# Reading the interface of a minibinder for an Enterococcus nucleic acid-binding protein

The starting design is a 69-residue minibinder that lies against a nucleic acid-binding protein from Enterococcus, using mainly a strand and a helix.

Target sequence: MKWSLQELSKYRGTPLEFDETLDVAELLRQKDSMIQNADPVRVVGFIAPSEDSYILHYKLETVLDIPSTRSLELVRYPLSFSVDELFMTPEQFQKRSDEVEAHDVLLIETQTIDLDESVADNIVLSIPLQILTEEEQEGKELPSGQGWTVLSQEQYQEEMEQEQETKVDPRLAKLSDLFKEDNE

Starting binder sequence: GPPPILWLKIEDPKGEMHYVFLQEMHKFPDLDQLIRLIEEKMKTAGGIQYMFLKRALNQAKIARRRKKQ

Modelled complex:
Amino acid sequence: MKWSLQELSKYRGTPLEFDETLDVAELLRQKDSMIQNADPVRVVGFIAPSEDSYILHYKLETVLDIPSTRSLELVRYPLSFSVDELFMTPEQFQKRSDEVEAHDVLLIETQTIDLDESVADNIVLSIPLQILTEEEQEGKELPSGQGWTVLSQEQYQEEMEQEQETKVDPRLAKLSDLFKEDNE
Amino acid sequence: GPPPILWLKIEDPKGEMHYVFLQEMHKFPDLDQLIRLIEEKMKTAGGIQYMFLKRALNQAKIARRRKKQ
């Protein structure tokens, strides 16, 4: 399901509401081959065109068939969440408010907004990087390997604090040595 | 409840560490670099590590495509 920008132009001031059931299982498998299947995705929301942008808001509901990260056993993984997306044409993007960050904007280069792509992208982005059965969730440590590790928010904050405290500017290191007097 | 807040700490070929907020990968400055780093680490990963990196790679590629302007 997609809309042309010409089609959307008649909804300035009155959002185009939708309540759709989308079959995106094949599109999902193309974006993440670990997804074996997905139930039809119920999507309820609106698209609001304006002079400056197009706002897409919806809630989605589905269930994925995906393997557990640990055992590869198939898990019926339910998803329910809201999506808010800001679309702009290249012209709208050039004229955008300074308060709108570039990375928060989806650029429209095809003269269309594709709901199926938005839904599939957001489903894949929402999948937890670890999928565990209920039994597997206890005592689970975060993944790591050669030259990489996963940190919790707390571990990240501890590393940033330690890096600031132990990282010595070469110019400051020279001053530090001058104050480090051995009185023994 | 809400998904846990996770970071990926990943080393580049020069030995420098990069920190990626996994829930907002699109904010990482150089997504082409991130994708290359993940692909490199996948070469020596197996099992659970490979599956994690593959999912992160898929999400990074979606973020790059959506950010490409």
């Amino acid at each position: 399901m997609k809309w042309s920008l010409q089609e959307l132009s008649k909804y300035r001031g009155t959002p185009l509401e939708f309540d759709e059931t989308l079959d995106v299982a094949e599109l999902l498998r193309q974006k993440d081959s670990m997804i074996q299947n997905a139930d039809p995705v119920r999507v309820v929301g609106f698209i609001a065109p304006s002079e400056d942008s197009y706002i897409l808001h919806y809630k989605l509901e589905t269930v994925l068939d995906i393997p557990s990260t640990r055992s590869l056993e198939l898990v019926r993984y339910p998803l329910s969440f809201s999506v808010d997306e800001l679309f702009m044409t290249p012209e709208q993007f050039q004229k955008r408010s300074d308060e709108v960050e570039a990375h928060d904007v989806l650029l429209i280069e095809t003269q269309t907004i594709d709901l199926d792509e938005s839904v599939a992208d957001n489903i894949v982005l929402s999948i937890p990087l670890q999928i565990l059965t209920e039994e597997e969730q206890e005592g689970k440590e975060l993944p790591s390997g050669q030259g990489w590790t996963v940190l919790s928010q707390e571990q990240y904050q501890e590393e940033m604090e330690q890096e600031q405290e132990t990282k010595v500017d070469p110019r400051l290191a020279k001053l530090s040595d001058l104050f480090k007097e051995d009185n023994e | 409840g809400p998904p846990p807040i996770l970071w990926l700490k990943i080393e580049d070929p020069k030995g420098e560490m990069h920190y990626v907020f996994l829930q907002e990968m699109h904010k990482f400055p150089d997504l082409d670099q991130l994708i290359r780093l993940i692909e490199e680490k996948m070469k020596t990963a197996g099992g659970i590590q490979y599956m994690f990196l593959k999912r992160a790679l898929n999400q990074a590629k979606i973020a790059r495509r959506r950010k490409k302007q």

The binder's strand 1 pairs, backbone to backbone, with the target's strand around T149 and L151, and several binder side chains gather around the target's W148. Helix 2 runs from the target's M34 and L72, past L129 and L125, to the acidic E85 and D121.

All structures here are computed, and the effect of each substitution is inferred from those predictions rather than measured. Each design alters one binder residue and is compared with the incumbent, the best design so far.

## Helix 2 toward the C-terminus, and the entry to strand 1

R66->E replaces a binder arginine that forms salt bridges with the target's E85 and D121 and rests against L106. The R66->E variant is predicted to bind the target worse. Glutamate still reaches L106, but it brings a negative charge beside both acids, probably turning attraction into repulsion.

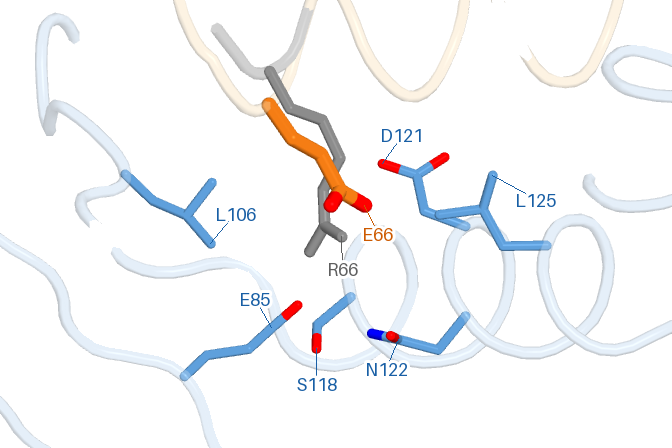
R66->E near the target's E85, L106 and D121, with the old side chain gray, the new one orange and target residues blue. Dashes in these pictures mark polar contacts in a single prediction; the discussion ignores those that don't recur across predictions.

I5->T alters the loop leading into strand 1, where the binder's isoleucine touches the target's Q153 and shares a backbone hydrogen bond with it. Carrying I5->T, the binder is expected to attach with about equal firmness, so the incumbent stays. Threonine keeps both interactions, plausibly because it is similarly branched and the hydrogen bond needs only the backbone.

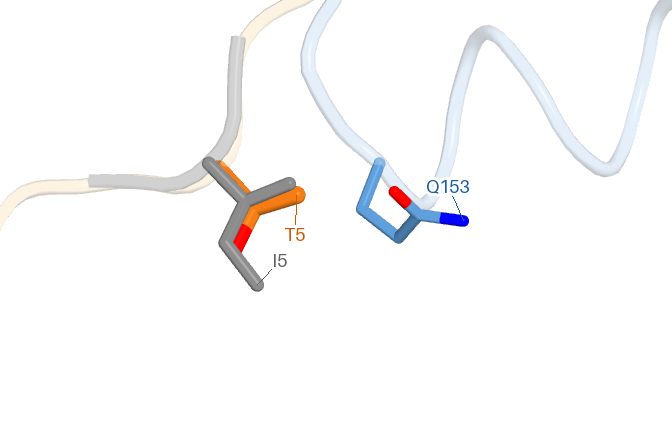
I5->T beside the target's Q153.

Q59->S shortens a helix 2 residue that hydrogen-bonds to the backbone of the target's V124 and I127 and lies against V124, L125 and L129. In this variant, the binder's modelled hold is weaker. Serine merely grazes those three residues and makes neither hydrogen bond. It is polar too, but apparently lacks the reach.

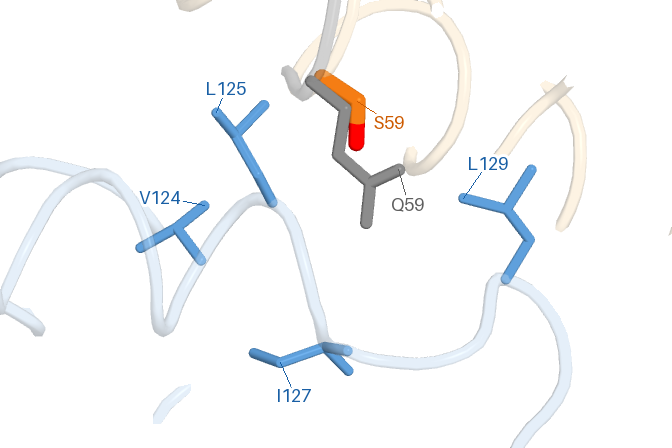
Q59->S among the target's V124, L125, I127 and L129.

R65->M removes a binder arginine that pairs with the target's D121 while sitting near the like-charged K31. Put simply, R65->M is predicted to make the binder stick less tightly. Methionine finds no lasting contact, which suggests that the salt bridge is worth more than any relief from repulsion by K31.

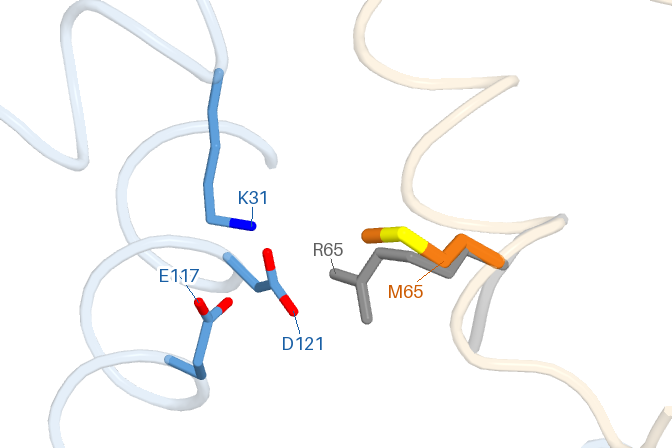
R65->M with the target's K31, E117 and D121.

R66->L puts a hydrophobic side chain in place of the arginine that bridges the target's E85 and D121. The computed effect on binding is negative, and the starting design remains the incumbent. Leucine only brushes L106, D121 and L125. Since it brings no repelling charge, the lost salt bridges and packing seem enough to hurt.

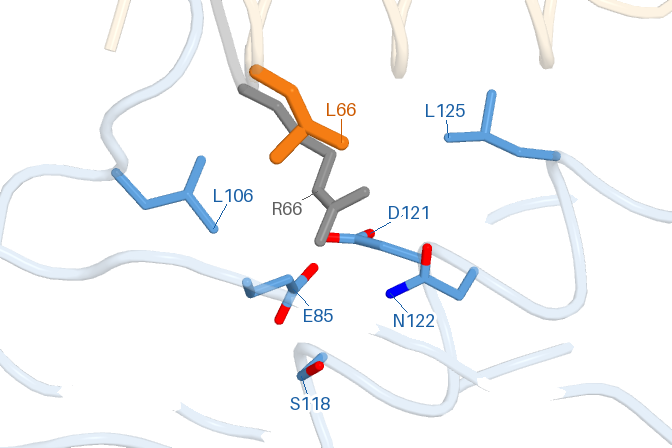
R66->L near the target's E85, L106, D121 and L125.

## Along the face of helix 2

M51->Y changes a binder methionine that nestles against the target's M34 and L72. The M51->Y variant is predicted to bind better and becomes the incumbent. Tyrosine keeps both contacts, adds P67 and T69, and hydrogen-bonds to the backbone of P67. Its ring probably fills the site more fully, with a hydroxyl suited to the polar rim. Nearby, the binder's R55 gains hydrogen bonds to the backbone of the target's I127 and P128.

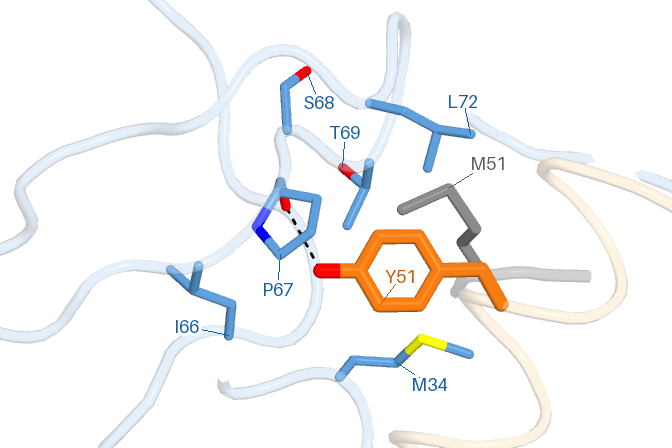
M51->Y among the target's M34, P67, T69 and L72.

A56->R enlarges a small binder residue that sits against the target's L129. Carrying A56->R, the binder is expected to attach far less firmly. Arginine still touches L129, but the neighbouring R55 loses its hydrogen bonds to the backbone of the target's I127, P128 and L129. A long, charged side chain likely crowds this close approach between helix and loop.

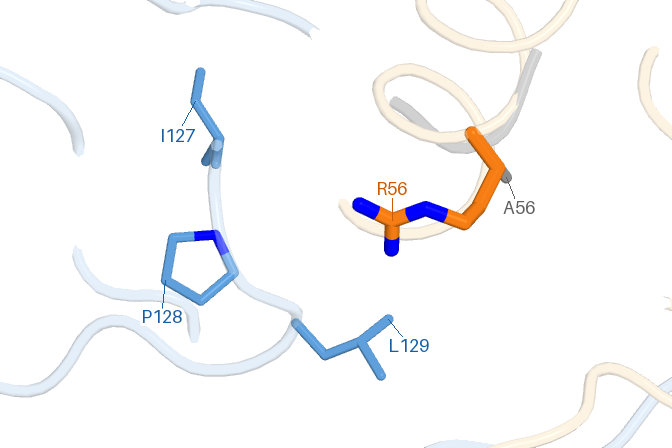
A56->R beside the target's I127, P128 and L129.

F52->R replaces a binder ring that contacts the target's L129, P143, W148 and V150. In this variant, the predicted hold is weaker. Arginine keeps P143 and W148 and gains a hydrogen bond to the backbone of T69, but gives up L129 and V150, and the binder's R55 again loses its bonds to the loop backbone. The new polar contact seems a poor exchange for hydrophobic packing.

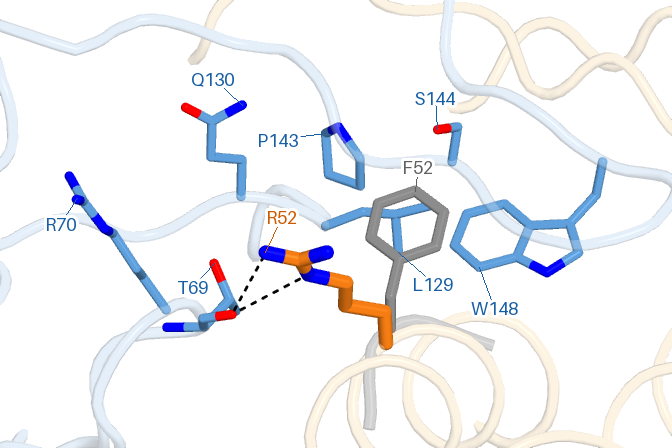
F52->R with the target's T69, L129, P143 and W148.

R66->E returns, now in the incumbent carrying Y51, where the arginine still pairs with the target's E85 and D121. This time it is predicted to make the binder stick much less tightly. Glutamate sits near the like-charged D121 and no longer rests on L106. Charge again offers a likely reason, though the contacts do not clearly explain why the penalty is larger.

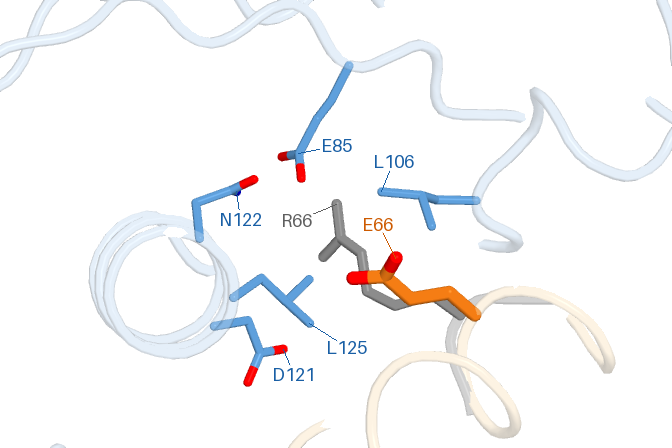
R66->E in the Y51 background, near the target's E85, L106 and D121.

## Helix 1 and the loops

K41->H changes a helix 1 lysine that lies against the target's G147 and W148. The computed effect on binding is about neutral, and the substitution is not kept. Histidine preserves both contacts and adds a hydrogen bond to the backbone of Q146, while the binder's A56 loses touch with L129. An extra hydrogen bond need not bring a net gain.

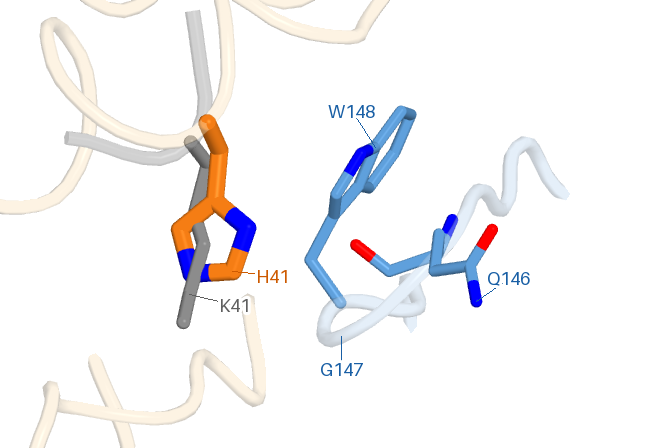
K41->H beside the target's Q146, G147 and W148.

Q69->R alters the binder's C-terminal residue, which in the incumbent touches only the target's L107. The Q69->R variant is predicted to bind better, so R69 joins Y51 in the incumbent. Arginine lies against both F93 and L107 and hydrogen-bonds to the backbone of A102 and V105. Its length probably lets it cover hydrophobic surface while its tip reaches backbone carbonyls.

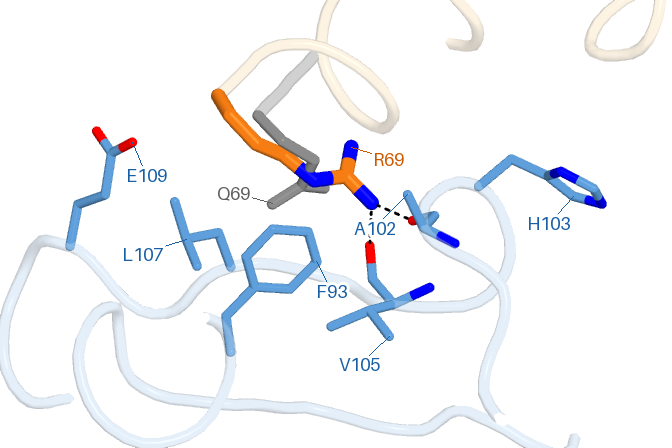
Q69->R among the target's F93, A102, V105 and L107.

F28->H changes a binder loop residue with no persistent target contact. Carrying F28->H, the binder is expected to attach about as firmly, and the incumbent stands. Histidine makes no lasting contact either, as fits a position away from the interface.

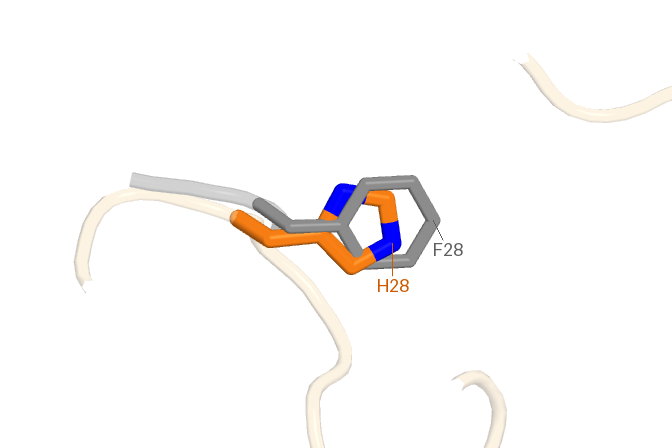
F28->H, with no target residue close enough to be drawn.

## Around the target's L125, W148 and D121

A63->L enlarges a helix 2 alanine that scarcely reaches the target's L125. In this variant, the modelled hold is stronger, and L63 joins Y51 and R69 in the incumbent. Leucine now sits properly against L125, likely closing a gap with a matching hydrophobic surface.

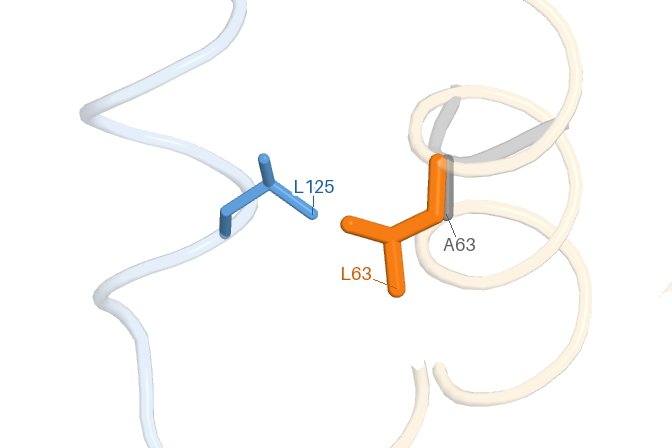
A63->L beside the target's L125.

L8->K puts a charge into the binder's strand 1, where leucine rests against the target's W148. Put simply, L8->K is predicted to make the binder stick far less tightly. Lysine keeps no stable contact, the binder shifts on the target, and its I5 loses both the backbone hydrogen bond and the packing with Q153. The hydrophobic cluster around W148 probably cannot accommodate the charge, so the disturbance spreads.

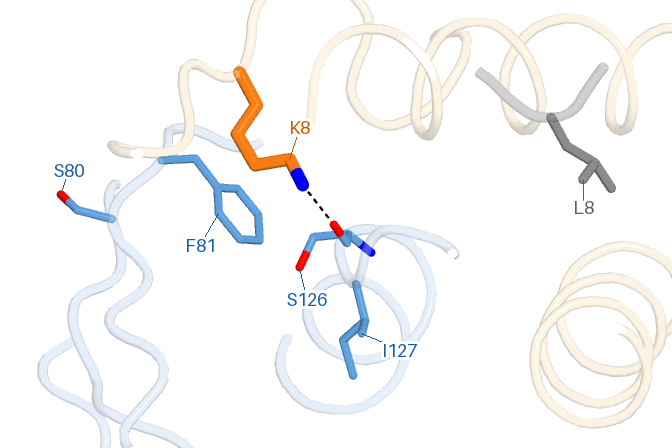
L8->K, with the old binder laid onto the new pose and the target's S80, F81, S126 and I127 drawn.

R65->E reverses the charge of the binder arginine that pairs with the target's D121 near K31. The computed effect on binding is negative, and the incumbent stays. Glutamate might have paired with K31, but it settles on no partner. As with methionine, losing the bridge to D121 is the likely cost.

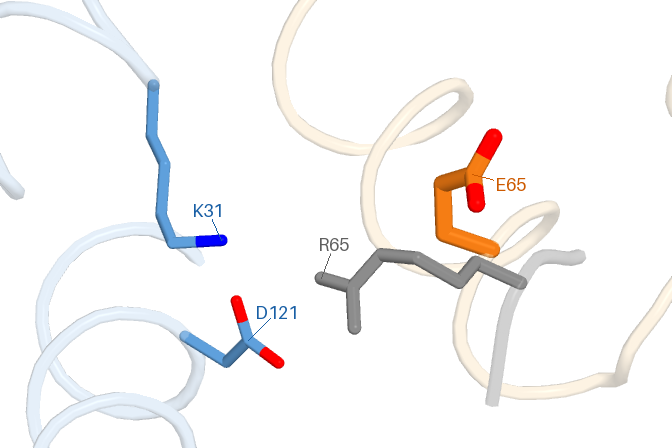
R65->E with the target's K31 and D121.

## The whole interface

The best design carries M51->Y + Q69->R + A63->L. It is predicted to bind far better than the start, with a confidently modelled interface.

Its sequence: GPPPILWLKIEDPKGEMHYVFLQEMHKFPDLDQLIRLIEEKMKTAGGIQYYFLKRALNQAKILRRRKKR

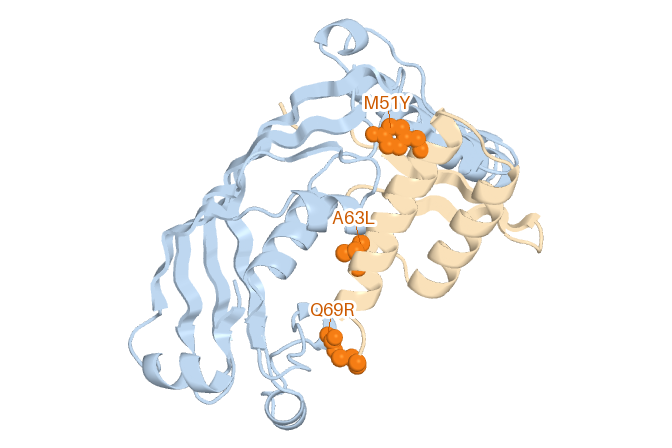
The whole final complex, with the target pale blue, the binder pale orange and the side chains that differ from the start as orange spheres.

The predictions favor a binder whose strand pairs with the target's T149 and L151, supported by hydrophobic side chains: leucine at binder position 8 against W148, and phenylalanine at 52 against L129, P143 and V150. Along helix 2, they favor tyrosine at 51 to reach P67, a small residue at 56 beside L129, glutamine at 59 to reach the target's backbone, and leucine at 63 against L125. Arginines at 65 and 66 suit the acidic patch of D121 and E85, while arginine at 69 combines packing with backbone hydrogen bonds.

Binder positions 5, 28 and 41 tolerate the one substitution tried at each. The predictions argue against putting a positive charge at 8, 52 or 56, shortening 59, or trading the arginines at 65 and 66 for acidic or hydrophobic side chains.